A minibinder against an archaeal RNA-binding protein

The starting design was a 71-residue minibinder that sat against an RNA-binding protein from Archaea, mainly through its third strand, the following loop and its first helix. The structures described here, like every gain, loss and unchanged result, are computational estimates rather than measurements.

Target sequence: MIGSSSGTSPWSEDVMRQQTIINHQIPCSRPLPMSLHHITWRATASGLADENVVADALAWLIGDDEAIEIERTTSYHGSELHMIEAKITRKGPALKALAMLGTANLQTILEELEQRLDESNTIHFRLDFNALIDGVVQLAEGDGPTVKGQTKVQVFPGQEGAAEAASTIEAAMKIADAAQE

Starting binder sequence: MKILYVFSHGENGVRVYTEDDRLMASAEKMLKDPIGKKIFRRRLRRLQEENGYRFESSDPKAIKIIEDVLQ

On the binder's third strand, Leu23 made backbone hydrogen bonds with target Leu48 and Asp50, while its neighbours Arg22 and Met24 lay against Asp50. Binder Met30, Asp33 and Ile39 gathered around target Trp60. Several charge pairs completed the site: binder Arg15 with target Asp134, Arg22 with Asp50, Arg42 with Asp65 and Arg43 with Asp56. Binder His9 also formed a hydrogen bond with Asp134.

The first variant changed binder leucine 23 to valine, and the predicted effect was negative. Valine kept both backbone hydrogen bonds and the contact with target Ala49, but it no longer reached Val53 as leucine had. Binder Arg22 also lost its packing against target Asp50. Valine generally suits a strand, so the likelier problem was that its side chain was too short.

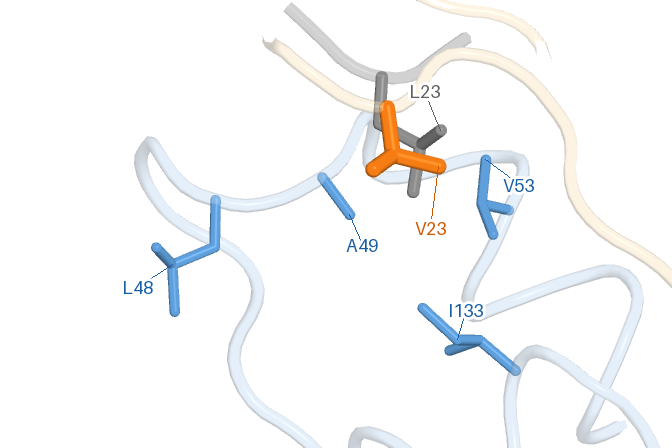
Leucine 23 to valine beside target Leu48, Ala49, Val53 and Ile133, with the old side chain in gray, the new one in orange and target residues in blue. Each close-up shows one of several predicted models, with close polar atoms joined by dashes; only those that persist from model to model count as bonds in the text.

Changing lysine 29 to glycine, in the binder's loop, had a positive predicted effect. Lysine had rested against target Gly135, whereas glycine made a backbone hydrogen bond with Asp134. Elsewhere, binder Arg22 gained a salt bridge to target Glu51. Glycine allows backbone angles that other residues disfavour, which may have helped the loop settle against the target. This variant became the parent sequence, the design on which further mutations were made.

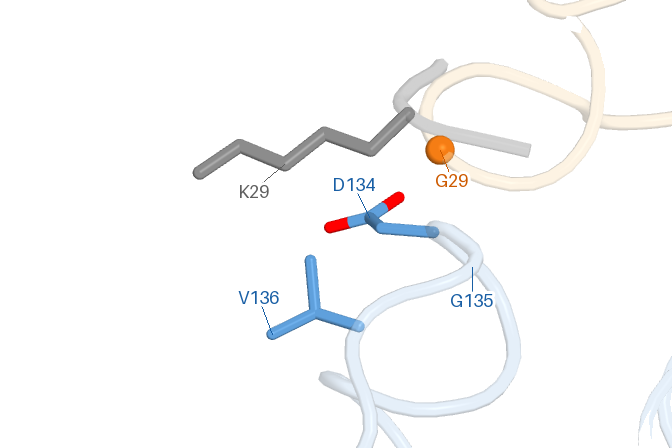
Lysine 29 to glycine, with target Asp134, Gly135 and Val136.

For methionine 24 to leucine, on the third strand, the prediction was negative. Both side chains lay against target Asp50, but with leucine, binder Arg22 lost its salt bridge to Glu51 and Leu23 its contact with Ala49. The branched side chain may have fitted less easily than flexible methionine and disturbed its neighbours. Methionine stayed.

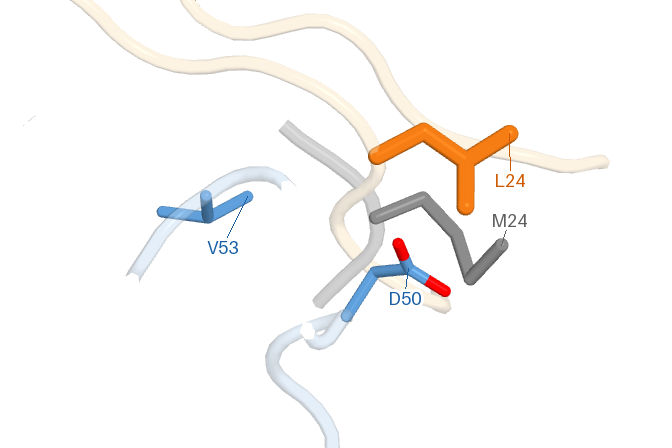
Methionine 24 to leucine, with target Asp50 and Val53.

Mutating aspartate 21 to lysine, earlier on that strand, was neutral in the prediction. Either residue only grazed target Leu48, which probably explains why reversing the charge mattered so little on this acidic site. A contact appeared between binder Ile35 and target Trp11 without evident benefit, and the mutation was not kept.

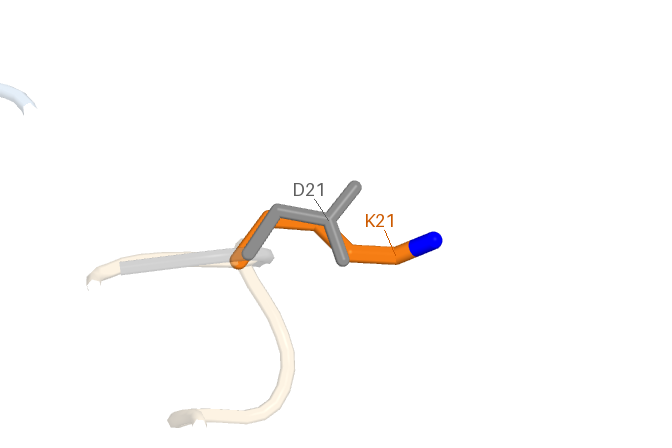
Aspartate 21 to lysine, with no target residue near enough to be drawn.

Leucine 23 to alanine had a strongly negative predicted effect. The variant could not be placed reliably on the target, so its contacts cannot be described. In the parent sequence, leucine combined backbone pairing with packing against target Ala49 and Val53. Valine had been worse and alanine was far worse, suggesting that this stretch of strand needs a sizeable hydrophobic side chain to hold it down.

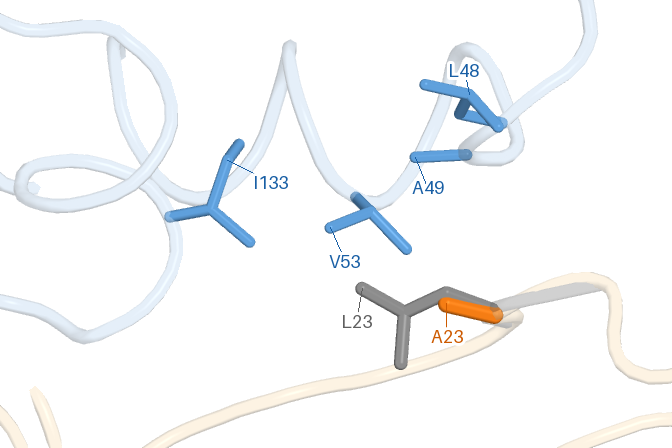
Leucine 23 to alanine, with target Leu48, Ala49, Val53 and Ile133.

In the binder's first helix, arginine 43 to lysine gave a large negative predicted effect. Arginine had made a hydrogen bond to target Asn52 and a salt bridge to Asp56, lying against both, while the lysine variant had no dependable modelled arrangement. Positive charge alone was apparently insufficient. Arginine reaches farther, and its flat guanidinium group can donate hydrogen bonds to several partners at once.

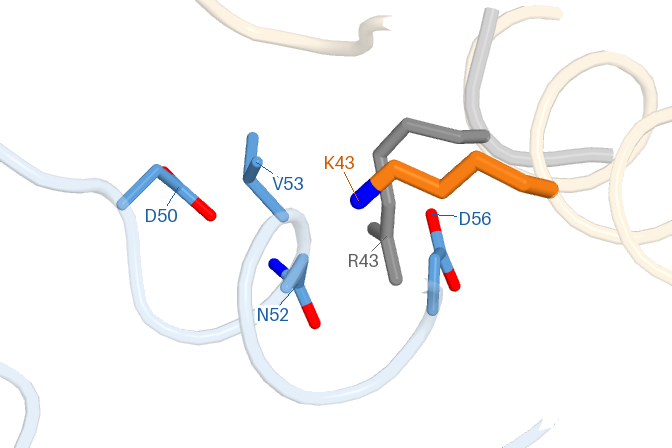
Arginine 43 to lysine, with target Asp50, Asn52, Val53 and Asp56.

When the mutation was arginine 43 to leucine, the predicted effect was also strongly negative. Again the binder's position on the target was uncertain. Leucine can supply neither the hydrogen bond to Asn52 nor the salt bridge to Asp56, and a short hydrocarbon side chain is presumably a poor partner for this polar patch. The parent sequence kept arginine.

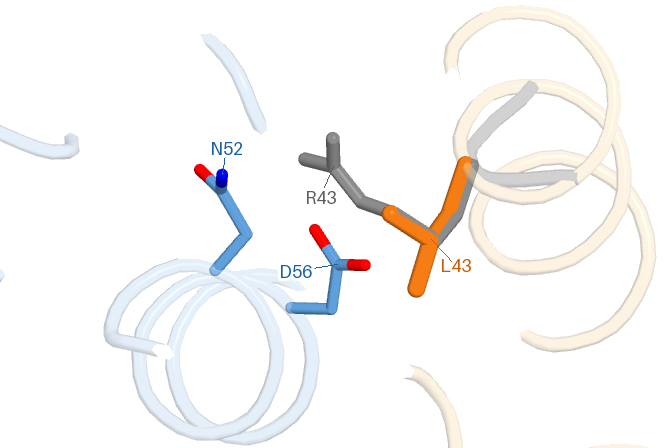
Arginine 43 to leucine, with the variant laid onto the earlier design's pose beside target Asn52 and Asp56.

Methionine 30 to isoleucine, in the loop, came out negative in the prediction and was dropped. Isoleucine still touched target Trp60, as methionine had, and added a contact with Gly135. The contacts therefore do not explain the decline.

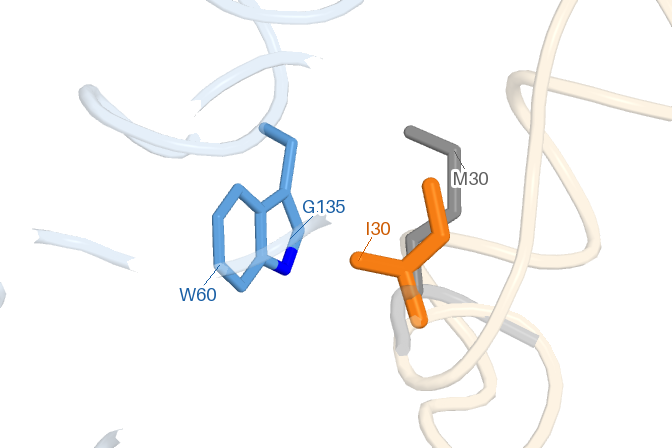
Methionine 30 to isoleucine, with the old binder laid onto the new pose beside target Trp60 and Gly135.

The next variant changed isoleucine 35 to phenylalanine in the first helix, with a positive predicted effect. Isoleucine had made no consistent contact with the target, but the ring lay against Trp60 and the loop residues Gly63, Asp64 and Asp65. A larger, flat side chain plausibly covered surface that isoleucine could not. Meanwhile binder Arg43 gave up its hydrogen bond to target Asn52 and its contacts with Asp56, forming a salt bridge with Asp50 instead. Phe35 joined Gly29 in the parent sequence.

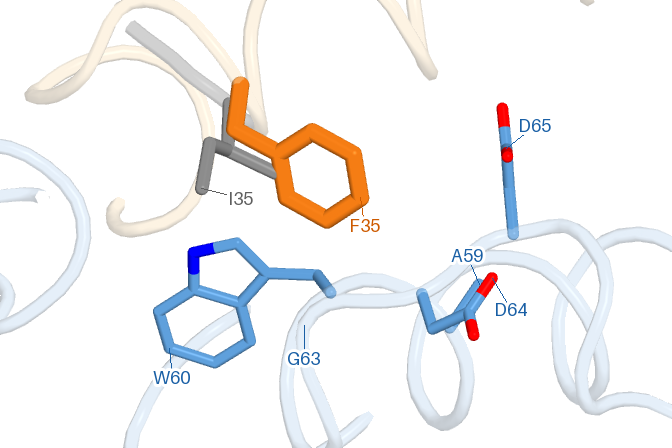
Isoleucine 35 to phenylalanine, with target Ala59, Trp60, Gly63, Asp64 and Asp65.

Changing phenylalanine 35 to leucine left the prediction about the same. Leucine retained only the contact with target Gly63, and binder Gly29 lost its backbone bond to Asp134. However, binder Arg43 left Asp50 and recovered its earlier interactions with Asn52 and Asp56. These changes may have offset one another, and an aromatic ring was evidently not essential. Phenylalanine was retained.

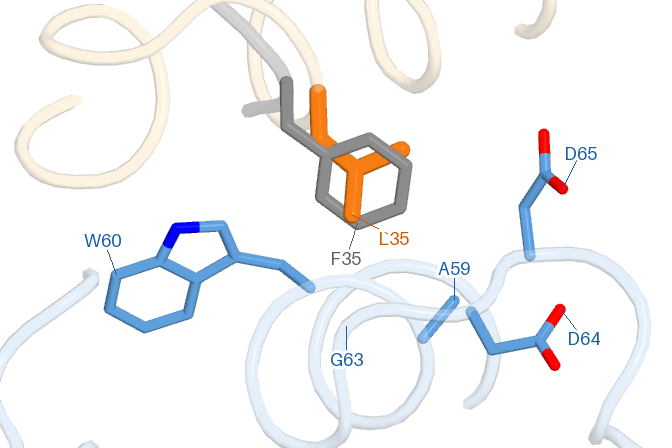
Phenylalanine 35 to leucine, with target Ala59, Trp60, Gly63, Asp64 and Asp65.

Glycine 29 to glutamine had a neutral predicted effect. The backbone hydrogen bond moved from target Asp134 to Gly135, and the new side chain touched Trp60, Gly135, Val136 and Val137. Binder Leu23 also picked up target Ile133. Since glutamine did about as well as glycine, flexibility alone is unlikely to explain the earlier gain over lysine. What the two shared, and lysine lacked, was a backbone bond to this part of the target. The parent sequence kept glycine.

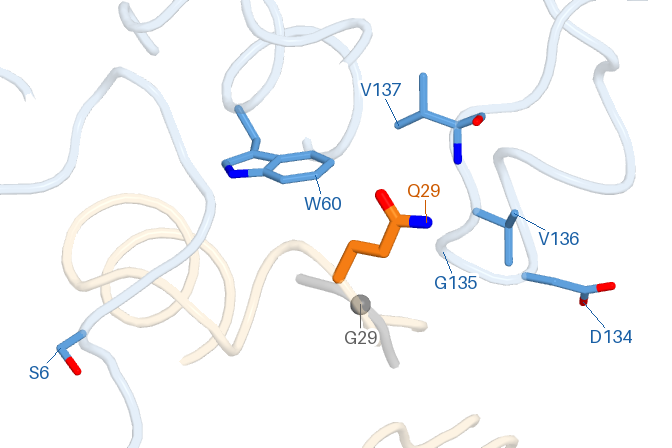
Glycine 29 to glutamine, with target Ser6, Trp60 and Asp134 through Val137.

With methionine 30 to asparagine, the prediction showed little change, and the mutation was not carried forward. Asparagine touched target Trp60 and added Gly135, while binder Arg22 lost its salt bridge to Glu51. Isoleucine had touched the same two residues and fared worse, so hydrophobicity does not seem to be what position 30 requires. Isoleucine's branching next to the backbone may have suited the loop less well.

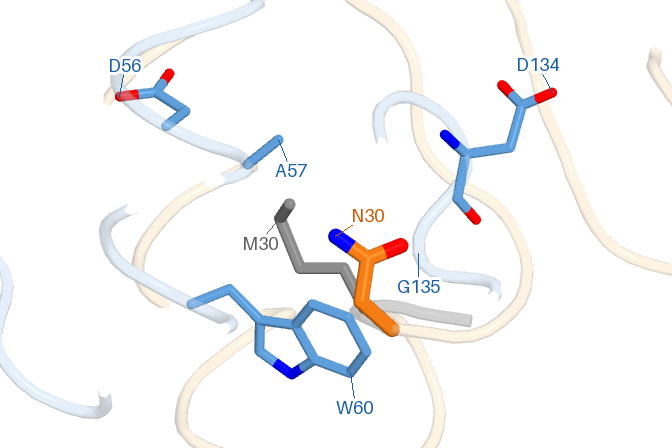
Methionine 30 to asparagine, with target Asp56, Ala57, Trp60, Asp134 and Gly135.

For glutamate 28 to glycine, also in the loop, the predicted effect was positive. Glutamate had made a backbone hydrogen bond with target Asp134, but it also brought two negative charges close together. Glycine had only a glancing contact there. Binder Ser26 now packed against target Ile133 and Met30 against Asp134 and Gly135, although His9 lost its packing on Asp134. Relief of the repulsion, perhaps helped by a more pliable loop, seems to have outweighed the lost bond. Gly28 entered the parent sequence.

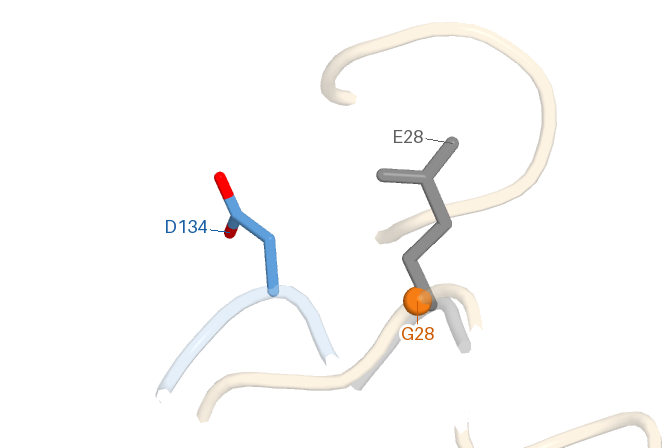
Glutamate 28 to glycine, with target Asp134.

Arginine 41 to lysine, in the first helix, made no appreciable difference to the prediction and was not adopted. Neither side chain engaged the target consistently. The same substitution had been very costly at position 43, so whether a mutation is conservative appears to depend on the job the residue is doing.

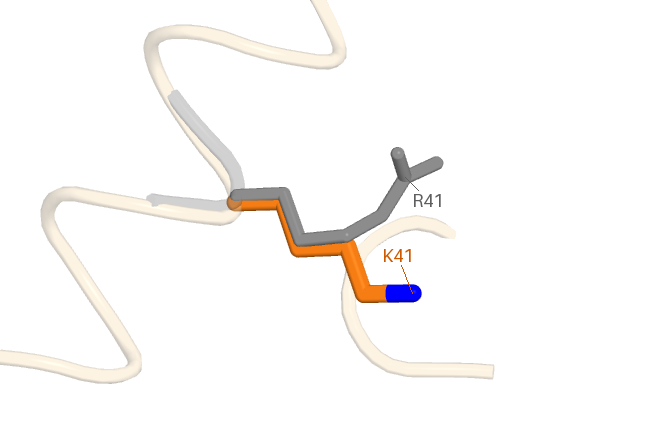
Arginine 41 to lysine, with no target residue close enough to be shown.

Mutating arginine 43 to tyrosine produced a large negative predicted effect. Tyrosine still touched target Asn52, but the salt bridge to Asp50 was gone and the binder shifted on the target. Binder Arg22 lost Glu51 and Met30 lost Asp134 and Gly135, and a new hydrogen bond from binder Arg46 to target Asn52 did not compensate. Taken with lysine and leucine, this suggests that the position needs arginine's charge and shape together.

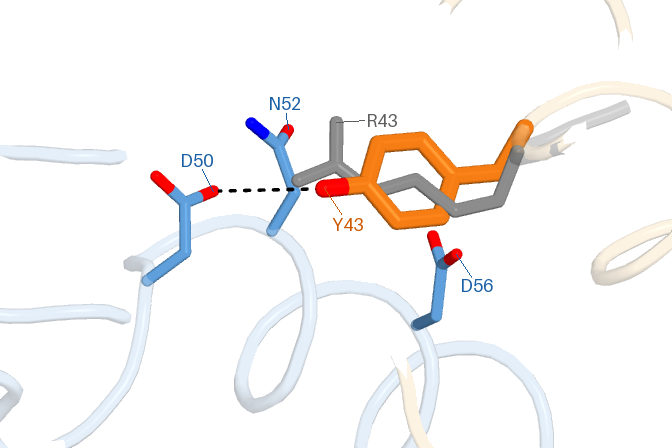
Arginine 43 to tyrosine, with target Asp50, Asn52 and Asp56.

On the third strand, arginine 22 to histidine was predicted to be neutral. Histidine gave up the salt bridges to target Asp50 and Glu51 but kept the hydrogen bond to the Gly47 backbone, added one to the Asp50 backbone, and lay along Leu48, Ala49 and Asp50. Binder Arg43 switched from Asp50 to Asp56. The closer fit may have made up for the lost charge pairs, and the parent sequence was left as it was.

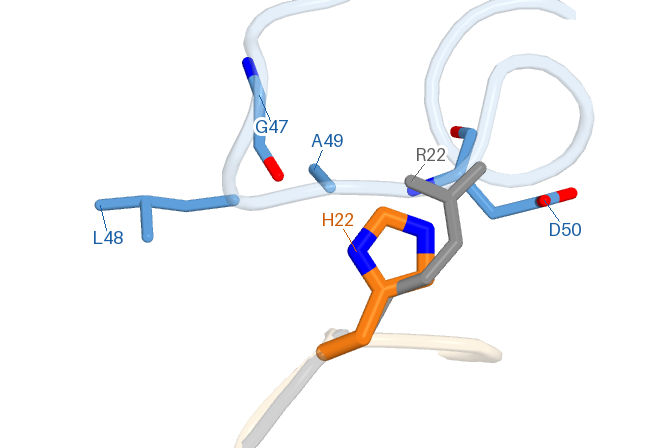
Arginine 22 to histidine, with the old binder laid onto the new pose beside target Gly47, Leu48, Ala49 and Asp50.

The best design of the series thus carried three mutations: glutamate 28 to glycine, lysine 29 to glycine and isoleucine 35 to phenylalanine. Their combined predicted effect relative to the start was strongly positive, and the interface was modelled with confidence.

Final binder sequence: MKILYVFSHGENGVRVYTEDDRLMASAGGMLKDPFGKKIFRRRLRRLQEENGYRFESSDPKAIKIIEDVLQ

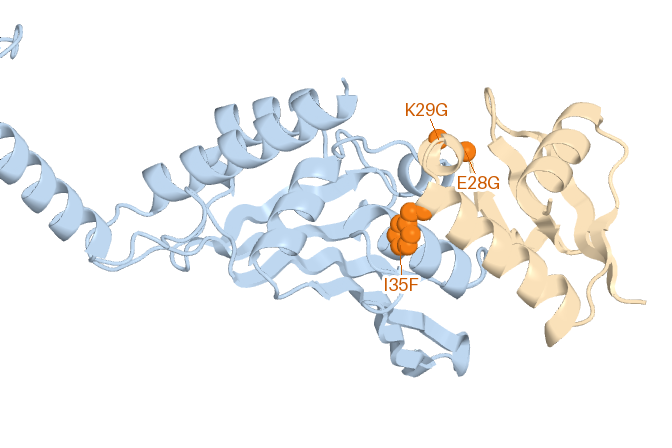
The whole final complex, with the target in pale blue, the binder in pale orange and the side chains that differ from the start as orange spheres.

Against this target, the predictions favour a binder with two firm anchors. One is leucine at position 23, on a strand paired with the backbone of target Leu48 and Asp50, with enough side chain to reach Val53. The other is arginine at position 43, facing target Asn52 and pairing with Asp50 or Asp56. Smaller residues at 23 are best avoided, as are lysine, leucine and tyrosine at 43. Beside the strand anchor, methionine was preferred to leucine at 24, while either arginine or histidine served at 22.

Near target Asp134, the predictions favour a binder loop with glycine rather than an acidic residue at 28, and a residue at 29 that makes a backbone hydrogen bond, as glycine and glutamine did. Around target Trp60 and Gly63, they favour methionine or asparagine at 30 and phenylalanine or leucine at 35, with isoleucine the poorer choice at both. Binder His9, Arg15, Asp33, Ile39 and Arg42 held their contacts in the final design but were never varied, whereas positions 21 and 41, which hardly met the target, tolerated the mutations tried.